Engineer: The target is the DUF1801 domain-containing protein from Deinococcus cavernae, and the binder is an antibody Fv. Residues are numbered sequentially along each chain.
Target sequence: MLFTQEEVNQRIQTDYEKLLRILPFEIREALKPVINDSEEVKIRFGRPLKIKHHGKWHKYDLVIRQDHLTDFRSRIDHIRDDNRAGIDGTGHRISRIPSADGKGTDGFNIRIARLYLISD
Starting heavy and light chains: VH: EVQLVQSGAEVKKPGESLKISCQAFGYTSTINFMEWIRQMPGQGLEWIGLIQMTVDNKNYNENFKGQATLSADKSSSTAYLQWSSLKASDTAMYFCARYGYNEGGRIHIRYWGQGTMVTVSS VL: DVVMTQTPLSLPVTPGEPASISCTSGQSLLDSDGKSLLHWYLQKPGQSPKLLIYKASNRDSGVPDRFSGSGSGTDFTLKISRVEAEDVGVYFCSQNLEEPSTFGQGTKLEIK

Predicted starting complex, target first:
């Protein structure tokens, strides 16, 4: 059974909203206006927020702080032993980046999934 | 297939401004990002910046902040590069460039305009 | 900014012989999917650059199979198995891992 383009678009937006609501506010506000063109988000302590658009990493004017990492971690239900997590009901994937000394978290990667049309 | 067509060559005097255009053809949706790259005579490529054509998001190379201004007209699928107060050292070929796909991948720069030669001389 | 260094800067080649161009980045270009965001372009005389290789080793559509790319992280190589007259031009590597995008200085390939 095929979905219409409208139904696929609605599902994509719903899945985006599920990701957006678990992001720390400053990161959410940076991603929200560009999420339709976004493939991945790179969050690294002490470095600018980066978002991958169309095969290139773009730097944003937001340096990641510890409170960003703590907040985001608190909104992720379960992180597996291989440092991976998901967002229920979406294809989005989260990877935790351990610190170099292994004692904490240096950042996160978020892969943004998009449903494809099956009609073609 | 996407095709990028730039405005014609320009001859300028120092202190004048520049506005060149890049119009996209071939697809109507999803052309959201346009990049600008210049090449001084006999030299390599310098990234100027990029614009998302449907929103007011712009990223500039720090070296060109205050000189370059990017803008777009979504209705005509046209991006613009403006350059204030040209110097002789701004003599260059100016390219627009745009993302594309190949099998299983997104390629940030795949399509290039033909280039706009800008000559700045007294 | 990520510094991209190409060697050699000038590459005279006898037609039919192989050619090899090196590109070294000042930092790892490895992306989260295990691929490197390193690309190769050819600018033929009087033309715009044209994509040859994306993500270190993938030929773009229509690029002859005598062109191959290899390497990962910081060290990359473009090889031409048998140079033809139409391969003359300037070859650039570029990276898209860090903004601003940066390019190598270029390697001018000439027929000797």
How does the starting design sit?

Analyst: It covers a lysine-rich stretch of target strand, K50 to K59, and nearby loop residues such as D37. From the light chain, D31 pairs with target K52, E98 with K50 and E99 with K56, all salt bridges. From the heavy chain, E35 also pairs with K56, R106 pairs with target E39, and N32 and Q52 hydrogen-bond to D37. Heavy H108 and light N96 make backbone hydrogen bonds to H54 and W57. These structures, and every verdict on whether a mutation helps, hurts or changes nothing, are computed, not measured.

Engineer: The first candidate combines heavy N32->Y in CDR-H1, heavy R106->G in CDR-H3 and light E99->D in CDR-L3. What happens?

Analyst: Together they are predicted to be strongly harmful, so the start remains the best design so far. N32 had bonded to D37, R106 to E39, and light E99 to K56, H58 and K59. The model gives no reliable placement for the new candidate, so its contacts can't be compared. Aspartate keeps the negative charge but is shorter, so it may reach K56 less well; that is an inference, and the three mutations aren't separated.

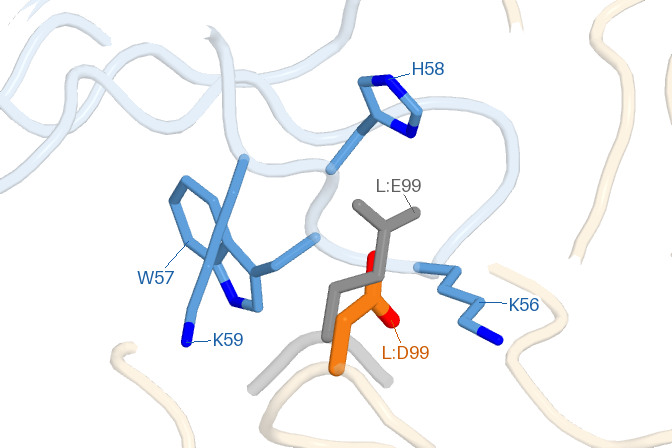
Light E99->D, with the old side chain in gray, the new one in orange and target residues K56, W57, H58 and K59 in blue. The close-ups each come from a single predicted structure, whose polar contacts are dashed; the text follows the consensus of the predictions, so the two can differ.

Engineer: Next, heavy H108->L in CDR-H3, with light S32->Y in CDR-L1 and light L97->R in CDR-L3?

Analyst: This candidate is predicted to be very damaging, and the start stays in place. H108 had paired with H54 through its backbone and packed against G55 and K56; S32 had hydrogen-bonded to E40; L97 only grazed K42 and W57. Again no pose is trustworthy. One plausible factor is that R97 adds positive charge near K42.

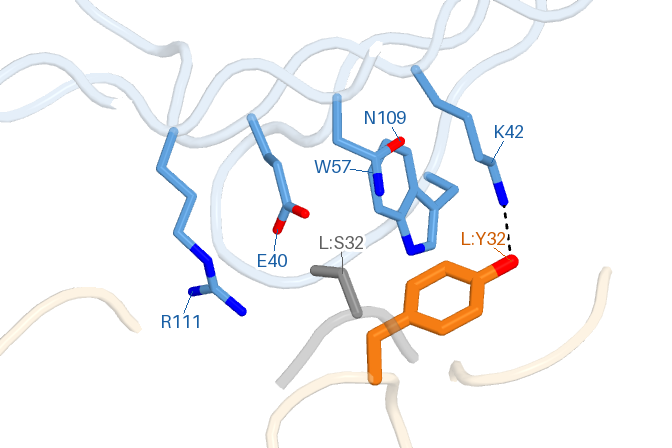
Light S32->Y, with target residues E40, K42, W57, N109 and R111.

Engineer: What about light S32->Y with two CDR-L3 mutations, N96->M and L97->K?

Analyst: Harmful, by prediction, though less severely; the start is still the best design so far. Y32 gains packing on K42, W57 and N109 and a hydrogen bond to R44, but the bond to E40 goes. M96 still packs on K56 yet loses the backbone pairing with W57, and K97 just touches W57. Light E99 also loses its salt bridge with K56. That lost charge pairing may outweigh the new tyrosine contacts.

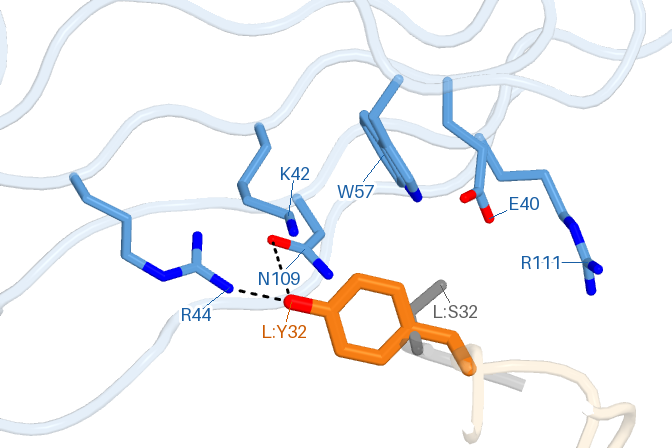
Light S32->Y, with target residues E40, K42, R44, W57, N109 and R111.

Engineer: And heavy N59->S in CDR-H2, light D31->F in CDR-L1 and light S101->W in CDR-L3?

Analyst: The combination is predicted to be strongly damaging and is not kept. N59 had bonded to the backbone of K59, S101 to K56, and D31 to both K52 and W57. No dependable pose shows what replaces them. Phenylalanine has no charge to offer K52, which probably matters, but the other two mutations could contribute.

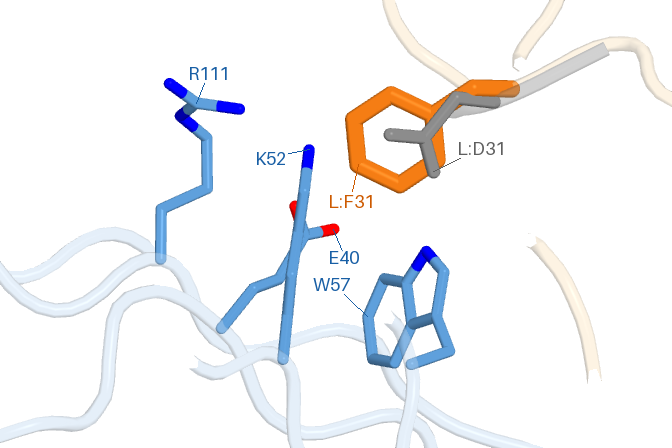
Light D31->F, with the variant laid onto the earlier design's pose and target residues E40, K52, W57 and R111.

Engineer: Now three heavy-chain mutations: Q52->L in CDR-H2, and Y101->K and R106->G in CDR-H3.

Analyst: These are predicted to be advantageous as a set, and all three carry forward in the new best design so far. The pose shifts. L52 swaps a hydrogen bond to D37 for packing on Y60, G106 gives up the E39 salt bridge, and position 101 has no steady target contact before or after. Heavy I31 now packs on V34 and D37 and bonds to D37 through its backbone, while N32 and F33 let go of D37. The contacts don't show which mutation deserves the credit.

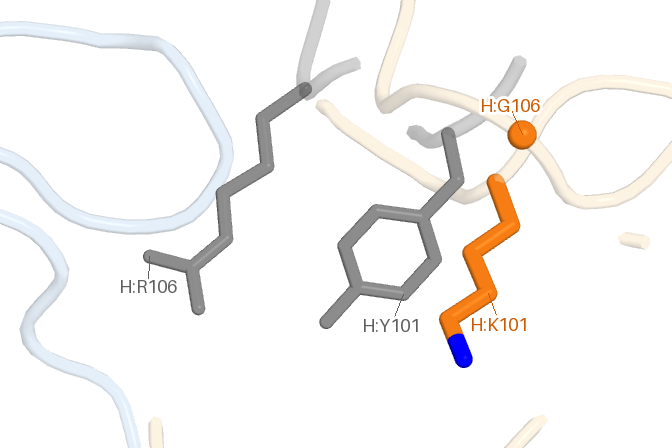
Heavy R106->G and Y101->K, with the old binder laid onto the new pose and no target residue close enough to be drawn.

Engineer: On that design, heavy N32->Y in CDR-H1, heavy G104->N in CDR-H3 and light S101->D in CDR-L3?

Analyst: Helpful, the predictions say, so all three join the best design so far. Neither heavy position has a steady target contact before or after. Light D101, where serine had none, forms a salt bridge with K56, and opposite charge is the likeliest reason for the gain, though it isn't isolated. Nearby, heavy N57 and light E99 now bond to H58, while N57 and N59 lose their bonds to the backbone of K59.

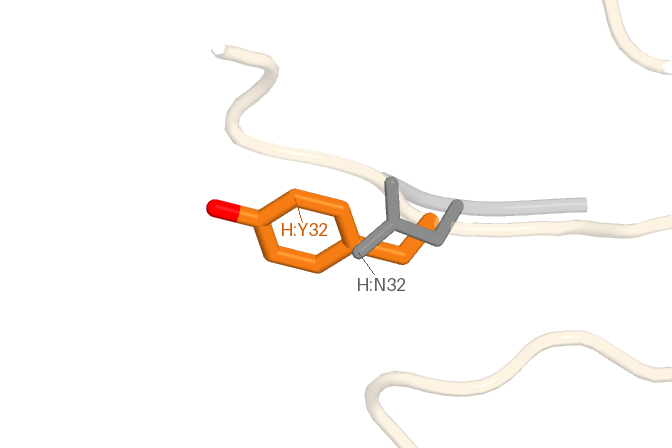
Heavy N32->Y, with no target residue close enough to be drawn.

Engineer: Heavy I31->K in CDR-H1, with Y99->R and G105->S in CDR-H3?

Analyst: Expect a strongly harmful effect; the best design so far is unchanged. K31 still packs on D37 but loses the backbone bond there and its packing on H53. R99 stays against K56, as tyrosine did, but now sets positive beside positive, a likely penalty. Position 105 has no steady contact either way.

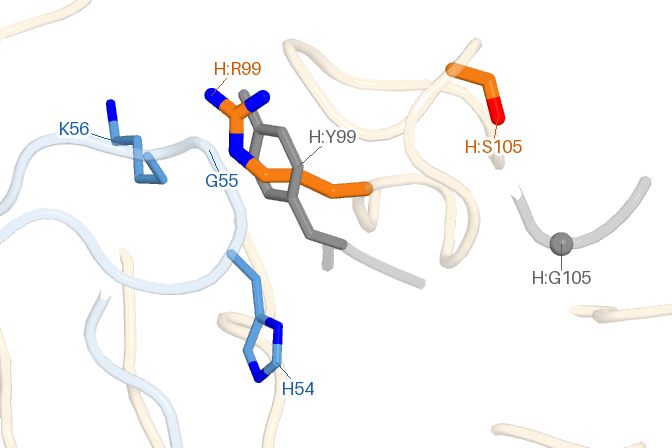
Heavy Y99->R and G105->S, with target residues H54, G55 and K56.

Engineer: Heavy T54->V in CDR-H2, heavy G105->S in CDR-H3 and light D33->F in CDR-L1?

Analyst: That candidate is predicted to be highly damaging and is dropped. V54 merely brushes P33 and V34, and S105 makes no steady contact. F33 packs on E40 and R111, where aspartate had only grazed R111. Meanwhile light D31 loses its bond to W57, and heavy N57 loses H58 and Y60, though N59 regains the backbone of K59. The lost polar contacts may cost more than the added packing brings.

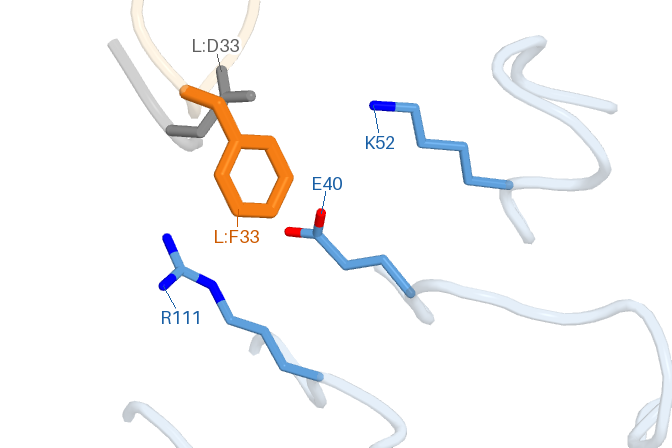
Light D33->F, with target residues E40, K52 and R111.

Engineer: Suppose heavy Y99->R comes with two CDR-L1 mutations, light D33->F and L37->Y?

Analyst: Strong harm is predicted here too, leaving the best design so far as it was. Y99 packs on K56, while D33 and L37 only skim R111 and W57. The new pose is too uncertain to read. Arginine's positive charge facing K56 is again a reasonable suspect, not a proven one.

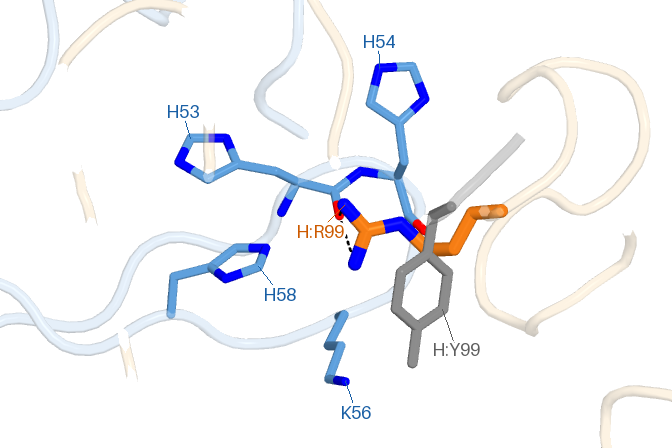
Heavy Y99->R, with target residues H53, H54, K56 and H58.

Engineer: Heavy L52->F in CDR-H2, with light N96->V and D101->Q in CDR-L3?

Analyst: The three are predicted to be severely harmful together, and none is kept. F52 packs on V34, H53 and H58, where leucine barely met V34 and Y60. V96 packs on K56 and pairs with the backbone of W57. But Q101 only skims K56, and light E99 loses its backbone bond to K59. Glutamine is neutral, so the lost salt bridge with K56 may explain part of the drop.

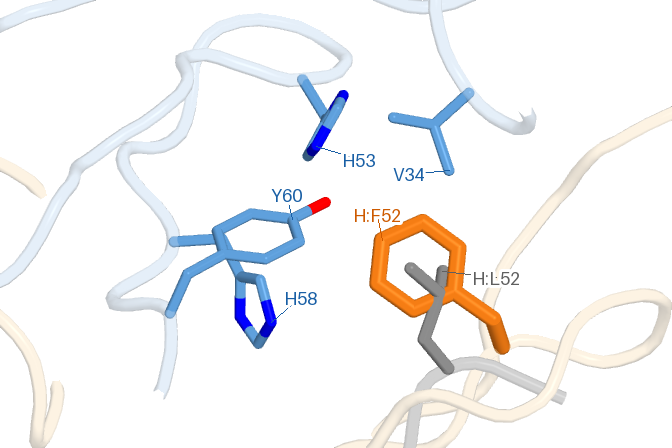
Heavy L52->F, with target residues V34, H53, H58 and Y60.

Engineer: Heavy N57->Y in CDR-H2, light D31->Q in CDR-L1 and light N96->F in CDR-L3?

Analyst: Very damaging, according to the predictions, so the best design so far holds. Y57 packs on H58 and Y60 but loses asparagine's bond to H58. Q31 keeps no steady contact, ending the K52 salt bridge and the W57 bond, while F96 gains a backbone bond to K56. The pose shifts, and heavy V55, Y99 and H108 lose their packing on P33, K56 and H54. Removing the charge opposite K52 probably hurts, though the mutations can't be untangled.

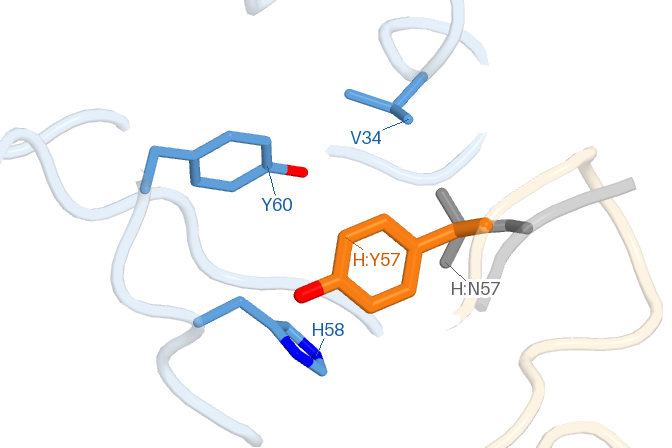
Heavy N57->Y, with the old binder laid onto the new pose and target residues V34, H58 and Y60.

Engineer: Heavy T30->A in CDR-H1, light D33->Y in CDR-L1 and light L97->M in CDR-L3?

Analyst: This set is predicted to be harmful, if not drastically, and is left out. Y33 packs on R111 and M97 on W57, both firmer than before. Against that, A30 loses threonine's hydrogen bond to D37, and light D31 loses its bond to W57. Alanine's side chain cannot hydrogen-bond, which may be part of the cost.

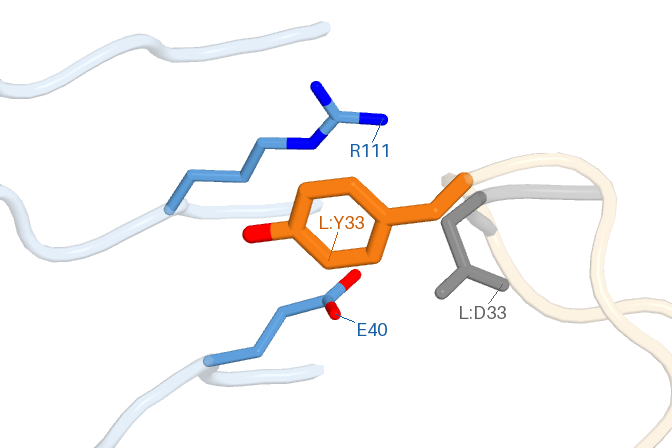
Light D33->Y, with target residues E40 and R111.

Engineer: Heavy I31->F in CDR-H1, heavy V55->Y in CDR-H2 and light E99->Y in CDR-L3?

Analyst: Strongly damaging is the prediction, and the best design so far stands. F31 packs on D37, H53 and H54 but drops the backbone bond to D37; Y55 adds contacts with P33 and V34. Light Y99 still packs on H58 and K59, yet loses the K56 salt bridge and the bonds to H58 and K59, gaining only one to the backbone of W57. Tyrosine's lack of negative charge is the likely problem, though not an isolated one.

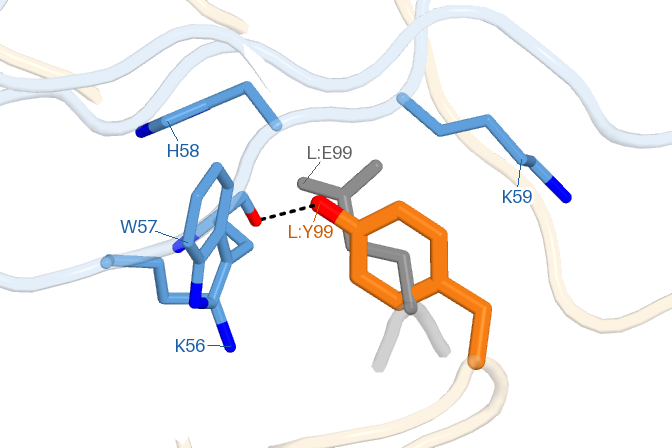
Light E99->Y, with target residues K56, W57, H58 and K59.

Engineer: And heavy F33->I in CDR-H1, L52->F in CDR-H2 and H108->L in CDR-H3?

Analyst: They are predicted to be harmful together, so they are not adopted. I33 keeps K56 but loses H53; F52 packs on H53 and H58; L108 holds H54 and adds G55. Elsewhere, heavy V55 loses P33, and N57 trades its bond to H58 for one to Y60. Gains and losses look mixed, and the contacts don't settle the reason.

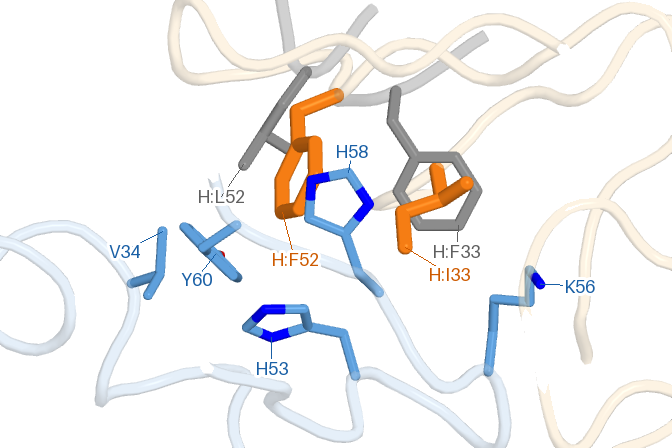
Heavy L52->F and F33->I, with target residues V34, H53, K56, H58 and Y60.

Engineer: Which design is best overall?

Analyst: The one carrying heavy Q52->L, Y101->K, R106->G, N32->Y and G104->N, plus light S101->D. It is predicted to be far better than the start, with a confident modelled interface.
Final heavy and light chains: VH: EVQLVQSGAEVKKPGESLKISCQAFGYTSTIYFMEWIRQMPGQGLEWIGLILMTVDNKNYNENFKGQATLSADKSSSTAYLQWSSLKASDTAMYFCARYGKNENGGIHIRYWGQGTMVTVSS VL: DVVMTQTPLSLPVTPGEPASISCTSGQSLLDSDGKSLLHWYLQKPGQSPKLLIYKASNRDSGVPDRFSGSGSGTDFTLKISRVEAEDVGVYFCSQNLEEPDTFGQGTKLEIK

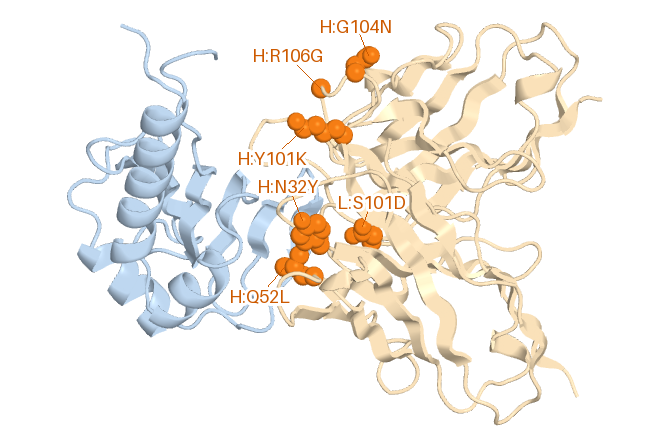
The whole final complex, with the target in pale blue, the binder in pale orange and the side chains that differ from the start as orange spheres.

Engineer: So what does this target want from a binder?

Analyst: Above all, the predictions favor negative charge facing its lysines. Light E99 and D101 and heavy E35 meet K56, light D31 meets K52, and light E98 meets K50. Every candidate that changes light D31 or E99, or takes the acid away from D101, is predicted to be strongly harmful, though always with other mutations alongside; E35 and E98 were never varied. The same caution covers heavy Y99, where an aromatic suits K56 and arginine fares badly twice.

Around D37, the predictions favor keeping heavy T30, for its hydrogen bond, and I31, whose backbone bonds there while its side chain packs. Heavy V55 on P33, and N57 on H58 and Y60, complete that side.

Extra bulk is no safe bet. Larger side chains at light S32 and D33 and heavy L52 often gain packing, yet every candidate with them is predicted to be worse. Contacts aren't the whole story either: heavy R106->G gives up a salt bridge and appears in both a strongly harmful set and a helpful one, so its own effect stays open.